# Fitting a minibinder to a Copia-like N-terminal domain

How can a small protein cover exposed aromatic and aliphatic side chains while accommodating the charged groups around them? That is the problem posed by this site on a flowering-plant target, the Retrotransposon Copia-like N-terminal domain-containing protein. The binder has 66 residues, and its face is formed by two helices and a loop.

Target sequence: MASSSSFSSSSPHYPHPSTLVVANFVTLKLTEANYFLWRKQILCLLESQGLVGFIDGTTPAPAETATTVANDANEGVTNPDYLLWKKSDLLVKGWILGSLSEQVLETVVDRGESTTARDIWECLVSEDYIGITYNNGSGA

Starting binder: DLEAIEKLFKIVKKVLRPMFKDFEKNMPDNENDPEYRERFKFFFRLFLKFKKKERKFKKLKKKAEQ

The two are predicted to dock like this:
């Protein structure tokens, strides 16, 4: 934190709107008949709240544990950035799951906290929508 | 057997994913076309049925591997 952190960068911030009434944005339950309308509403909600990165991969989870050089006494210390990220991920996941009809919800694999909002989204839609062009050549 | 069924699900998914992508790519130009909407609705119903069967298979496979 102290030395090379002459940078004044704050910790990552993950939006977590707590007073939002989602039903005013998403008025449809996803059925076999309304995917495109549902998709527009969900994406509008997520974009307006700065949360679209949780389903398109541009806001990936940070490490679950902090592995700084100074944490030899706490080798498995929970990363506080991960906790903040997880709160926002669960919010997005909850919004998506709450917008599904029972028929659609039956198609979803949800292993509790280990299943991310992106996992749910990919289960519902084509992988290609979410996975279009990560620049995997950026480091290679 | 379980491995053969798993390969079948992977093959079907390889067909369905590009079809879904193609529908989404063409949606801005066609979303008000009744024939396009009916074709997608039929496809999406098939897609949802596939996903439900895949979920059931994954649960069964997990139990068999215990």
């Amino acid at each position: 934190m102290a030395s090379s952190s002459s940078f004044s960068s704050s910790s990552p911030h993950y939006p977590h709107p707590s007073t939002l009434v989602v039903a005013n944005f998403v008025t449809l339950k996803l059925t076999e008949a309304n995917y495109f309308l549902w998709r527009k509403q969900i994406l509008c909600l997520l974009e307006s709240q700065g949360l679209v990165g949780f389903i398109d991969g541009t806001t990936p989870a940070p490490a679950e544990t902090a592995t700084t050089v100074a944490n030899d006494a706490n080798e498995g210390v929970t990363n506080p950035d991960y906790l903040l990220w997880k709160k926002s991920d669960l919010l997005v996941k909850g919004w998506i799951l709450g917008s599904l009809s029972e028929q659609v919800l039956e198609t979803v694999v949800d292993r509790g906290e280990s299943t991310t909002a992106r996992d749910i989204w990919e289960c519902l839609v084509s992988e290609d929508y979410i996975g279009i062009t990560y620049n995997n050549g950026s480091g290679a | 057997d379980l491995e053969a069924i798993e390969k079948l699900f992977k093959i079907v998914k390889k067909v369905l994913r590009p079809m879904f992508k193609d529908f989404e790519k063409n949606m801005p130009d066609n979303e008000n076309d009744p024939e396009y909407r009916e074709r997608f609705k039929f496809f999406f119903r098939l897609f949802l049925k596939f996903k439900k069967k895949e979920r059931k298979f994954k649960k069964l496979k997990k139990k068999a591997e215990q």

All structures and changes in binding described here are computed, and none is measured. Each round mutates the running best, and the mutations are carried forward only if the prediction improves.

## Round 1: F20M + Y36L

What happens when flexible aliphatic side chains replace two binder rings?

Result: Predicted binding is much weaker. Originally, Phe20 lies against target Tyr35, Val125 and Ser126, and Tyr36 against target Phe36. The variant has no reliable pose. Lost ring packing is a plausible cause, though neither mutation is isolated.

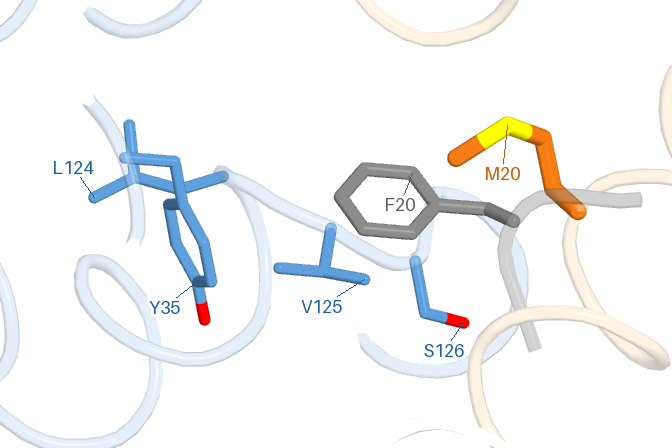
F20M near target Tyr35, Val125 and Ser126, with the old side chain gray, the new one orange and target residues blue. In every panel, a dashed line is a polar contact in that particular model; only those that persist from model to model count as bonds in the text.

## Round 2: K51R

Does arginine differ from lysine at this second-helix position?

Result: Predicted binding is essentially unchanged. Both rest against target Thr107 and Cys123, suggesting that either long, positive side chain serves in this pose.

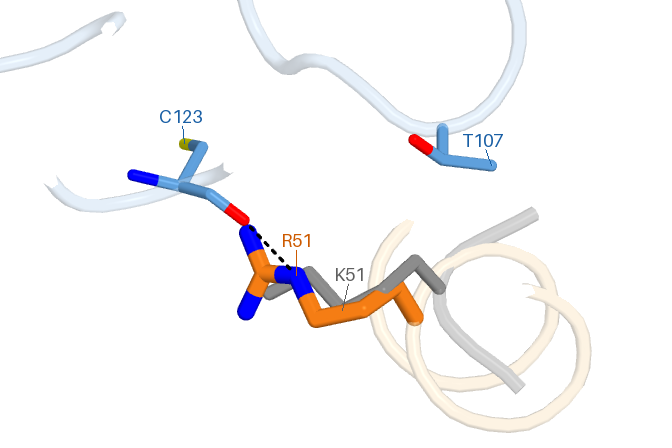
K51R beside target Thr107 and Cys123.

## Round 3: R37Q

What does removing a positive charge early in the second helix do?

Result: It makes little difference to predicted binding. Neither side chain touches the target consistently, although binder Lys21 loses its salt bridge to target Asp128.

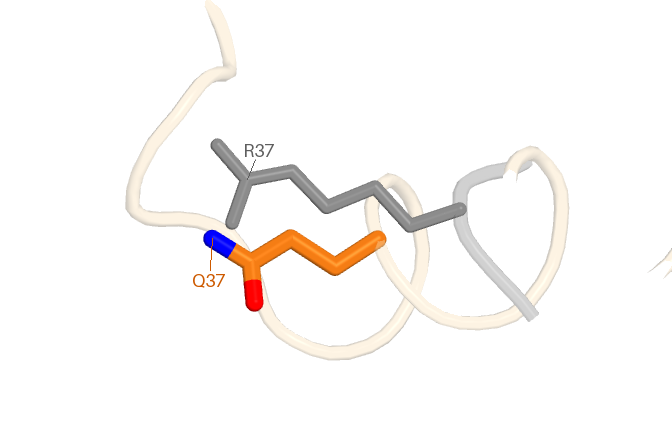
R37Q, with no target residue close enough to draw.

## Round 4: R37Q + K51R

How do these mutations behave together?

Result: Predicted binding stays about level. Arg51 adds a hydrogen bond to the backbone of target Thr107, while binder Arg45 loses its salt bridge to target Glu32, perhaps offsetting it. Gln37 makes no lasting contact.

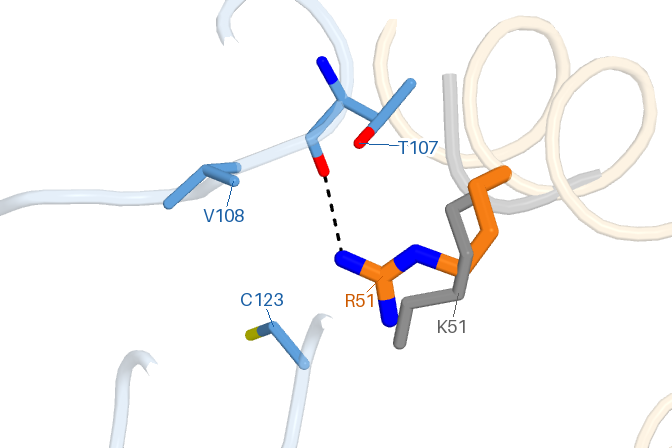
K51R near target Thr107, Val108 and Cys123.

## Round 5: F20Y + K52R

What follows from adding a ring hydroxyl and exchanging one positive group for another?

Result: The pair is expected to hurt binding. Beforehand, Phe20 meets target Tyr35, Val125 and Ser126, and Lys52 forms a salt bridge with target Glu106. The variant cannot be placed reliably, so the cause remains unclear.

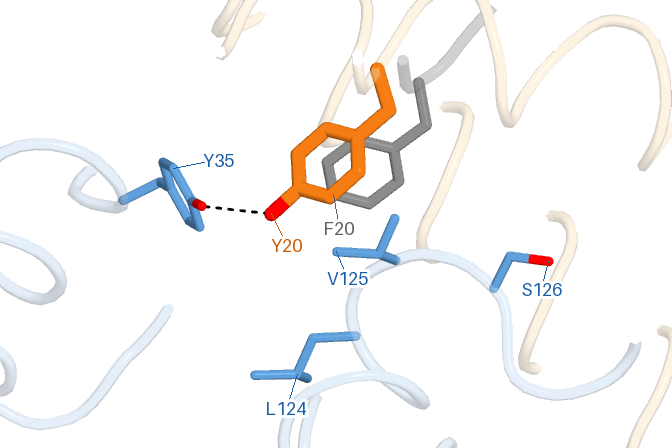
F20Y near target Tyr35, Val125 and Ser126.

## Round 6: K41L

How does a hydrophobic side chain fare at position 41?

Result: Predicted binding is about the same. Lys41 touches target Ala33, whereas Leu41 reaches target Phe36. Binder Met27 and Arg37 gain packing, but other contacts disappear, including the salt bridge from binder Glu31 to target Lys40. The gains and losses may cancel.

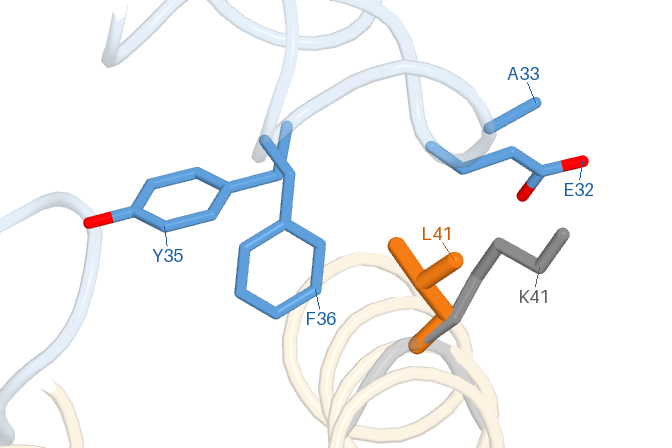
K41L near target Ala33 and Phe36, with the old binder laid onto the new pose.

## Round 7: E24F + R55K

What if a first-helix acid becomes aromatic and a second-helix arginine becomes lysine?

Result: Predicted binding is reduced. Glu24 starts with a hydrogen bond to target Tyr35 and a salt bridge to target Arg39, and phenylalanine can supply neither. Arg55 bonds to the backbone of target Glu106. With no dependable pose for the variant, the blame cannot be divided.

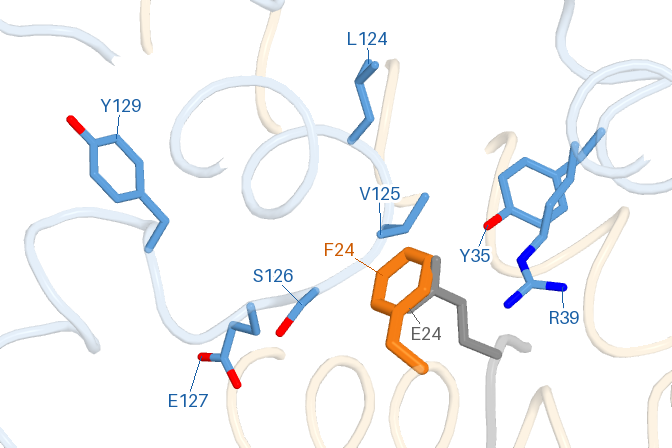
E24F near target Tyr35 and Arg39.

## Round 8: F40H + F44T

How do polar residues compare with the second helix's central phenylalanines?

Result: Predicted binding is far weaker. Phe40 covers target Tyr35 and Phe36, while Phe44 meets target Leu30, Glu32 and Tyr35. The variant finds no convincing pose, probably because smaller, polar side chains cover this largely hydrophobic patch poorly.

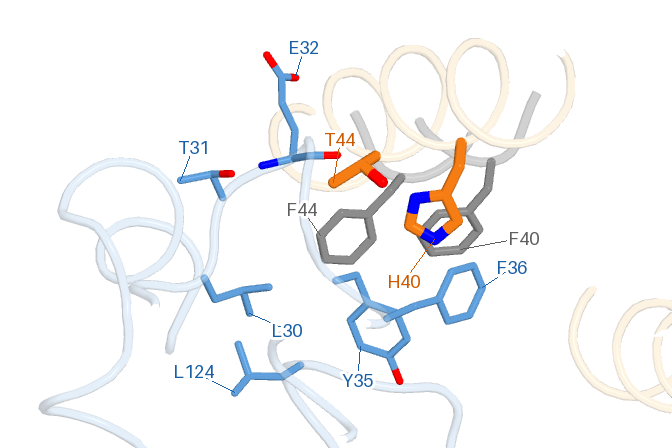
F40H + F44T near target Leu30, Tyr35 and Phe36, with the variant laid onto the earlier pose.

## Round 9: F20Y + F47L

What happens when one binder ring gains a hydroxyl and another becomes leucine?

Result: Predicted binding is stronger, and this variant becomes the running best. Phe47 only grazes target Cys123 and Leu124, but Leu47 settles against target Val125, Ser126 and Glu127 as the pose shifts. Tyr20 keeps target Val125 and Ser126 but leaves Tyr35, which binder Met27 now reaches.

The smaller leucine may permit a better fit, although this round cannot separate the mutations. In the new pose, binder Lys51 hydrogen-bonds to the target backbone.

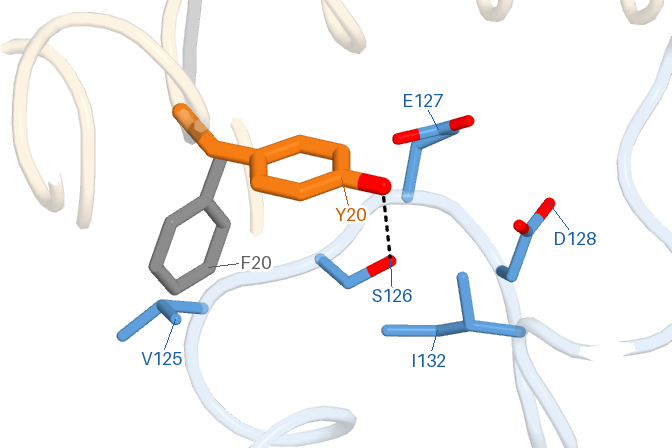
F20Y near target Val125 and Ser126, with the old binder laid onto the new pose.

## Round 10: Y36P + K51H

What do proline and histidine do in the second helix?

Result: Predicted binding falls sharply. In the running best, Tyr36 touches target Phe36, and Lys51 bonds to the backbone of target Cys123 and Ser126. Proline may distort the helix, and histidine may be too short for those bonds, but no trustworthy pose emerges to check either idea.

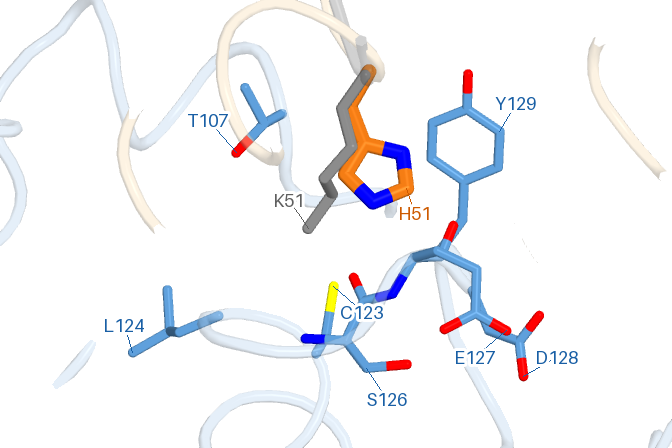
K51H near target Thr107, Cys123 and Ser126, with the variant laid onto the earlier pose.

## Round 11: R17I + K52Q

What is the effect of removing a positive charge from each helix?

Result: Predicted binding is greatly reduced. Before mutation, Arg17 lies against target Glu127, and Lys52 against target Gln103 and Thr107. The variant's placement is uncertain. Weaker attraction to this acidic surface is one possible explanation.

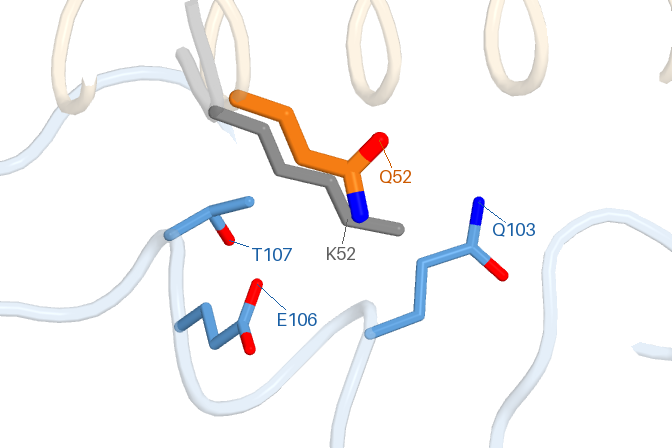
K52Q near target Gln103, Glu106 and Thr107.

## Round 12: E54M + R55D

What if neighboring binder charges are removed and reversed, respectively?

Result: Predicted binding hardly changes. Glu54 hydrogen-bonds to target Tyr129, and Arg55 to the backbone of target Glu106. Met54 merely brushes target Glu127, and Asp55 has no steady partner. The lost bonds apparently contribute little.

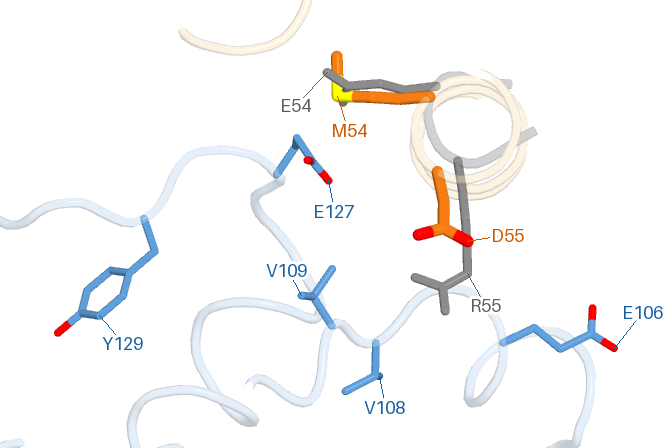
E54M + R55D near target Glu106, Glu127 and Tyr129.

## Round 13: K51R

How does arginine at position 51 fare after the pose shift?

Result: Predicted binding is now much weaker, and the variant has no reliable pose. Lysine's compact amino group may suit the backbone of target Cys123 and Ser126 better than a broad guanidinium. Those bonds are absent from the starting pose, which could explain the tolerance in rounds 2 and 4.

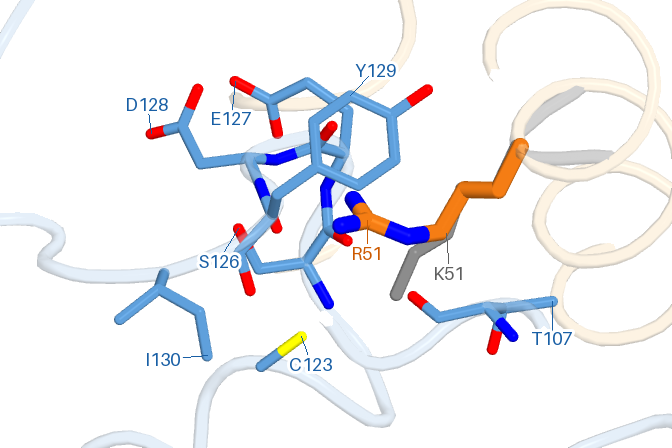
K51R near target Thr107, Cys123 and Ser126, with the variant laid onto the earlier pose.

## Round 14: K41L + R45K

What happens when Leu41 is paired with a lysine one helical turn away?

Result: Predicted binding is improved, and both mutations join the running best. Position 41 trades target Ala33 for Phe36, while Lys45 rests on target Glu32 as arginine does. Leucine against a ring is a plausible gain, but K41L alone is neutral in round 6, so the shifted pose or R45K may matter.

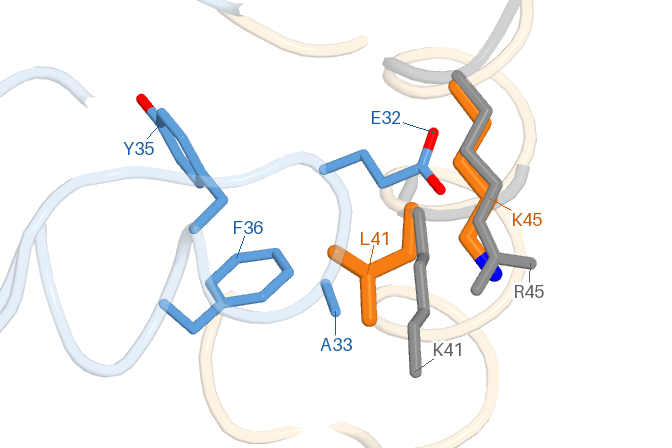
K41L + R45K near target Glu32, Ala33 and Phe36.

## Round 15: Y20F

What does removing the hydroxyl at position 20 do?

Result: This reversion is expected to help binding and enters the running best. Tyr20 touches target Val125 and Ser126, whereas Phe20 touches only Val125. A nonpolar ring may suit valine better, which also points to F47L as the likelier source of the gain in round 9.

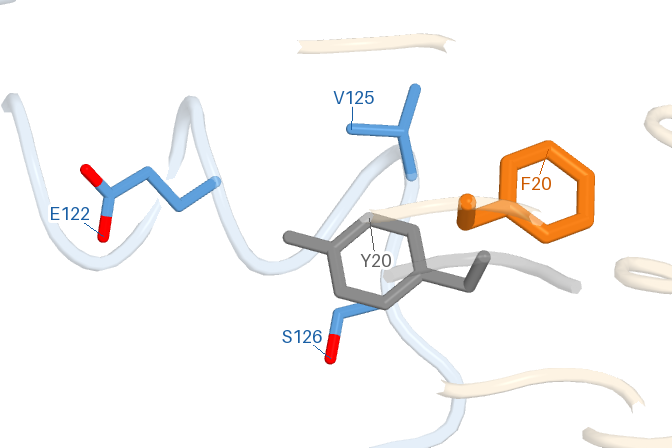
Y20F near target Glu122, Val125 and Ser126.

## Round 16: K51R

How does arginine compare with lysine in this background?

Result: Predicted binding is weaker. Lys51 hydrogen-bonds to the backbone of target Thr107, Cys123 and Ser126, but Arg51 keeps only the Cys123 bond. Binder Leu47 also loses target Ser126, and binder Arg17 its salt bridge to target Glu127, consistent with a bulkier group disturbing the fit.

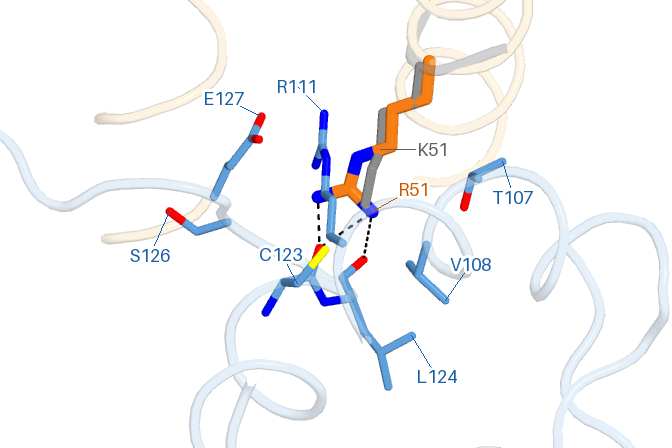
K51R near target Thr107, Cys123 and Ser126, with the old binder laid onto the new pose.

## Round 17: L2F + R17K

What comes of a ring near the binder's N-terminus and a lysine at position 17?

Result: Predicted binding is effectively unchanged. Position 2 stays clear of the target. Lys17 still lies against target Glu127 without arginine's salt bridge, so that bridge seems dispensable.

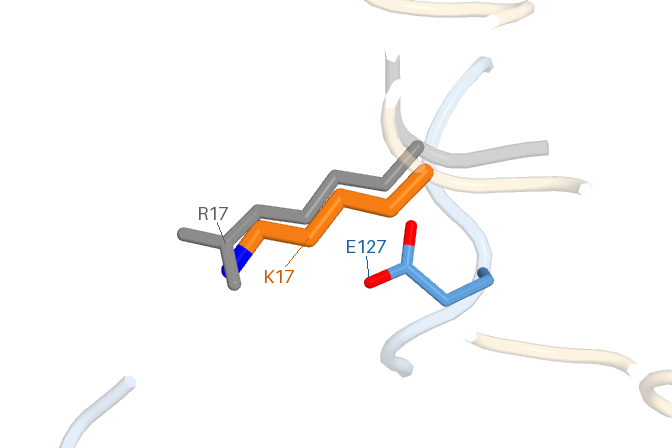
R17K beside target Glu127.

## The final design

The overall best comes from round 15 and differs from the start by K41L + R45K + F47L. Its predicted binding is far stronger, and its interface is modelled with confidence.

Final binder: DLEAIEKLFKIVKKVLRPMFKDFEKNMPDNENDPEYRERFLFFFKLLLKFKKKERKFKKLKKKAEQ

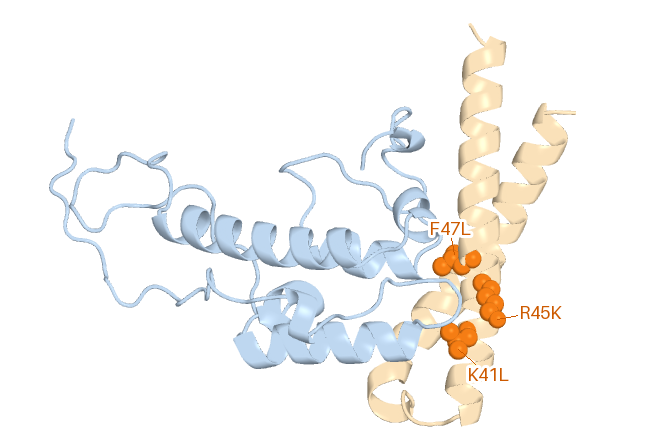
The final complex, with the target pale blue, the binder pale orange and side chains that differ from the start shown as orange spheres.

## What this target wants

The predictions favor hydrophobic cover over target Leu30, Tyr35, Phe36 and Val125. Binder Phe40 and Phe44 supply it centrally, supported by Met27, Tyr36 and Leu41. Beside target Val125, the favored binder residues are phenylalanine at 20 and leucine at 47.

Once the binder adopts the shifted pose, the predictions favor lysine over arginine at 51, where it bonds to the backbone of target Thr107, Cys123 and Ser126. Long, positive side chains at binder positions 17 and 45 complement target Glu127 and Glu32. Binder positions 2, 54 and 55 appear more forgiving.

Changes to avoid, judging by paired mutations whose individual costs are unknown, include polar replacements at 40 and 44, losing the ring at 36, and removing the positive charges at 17 and 52 together.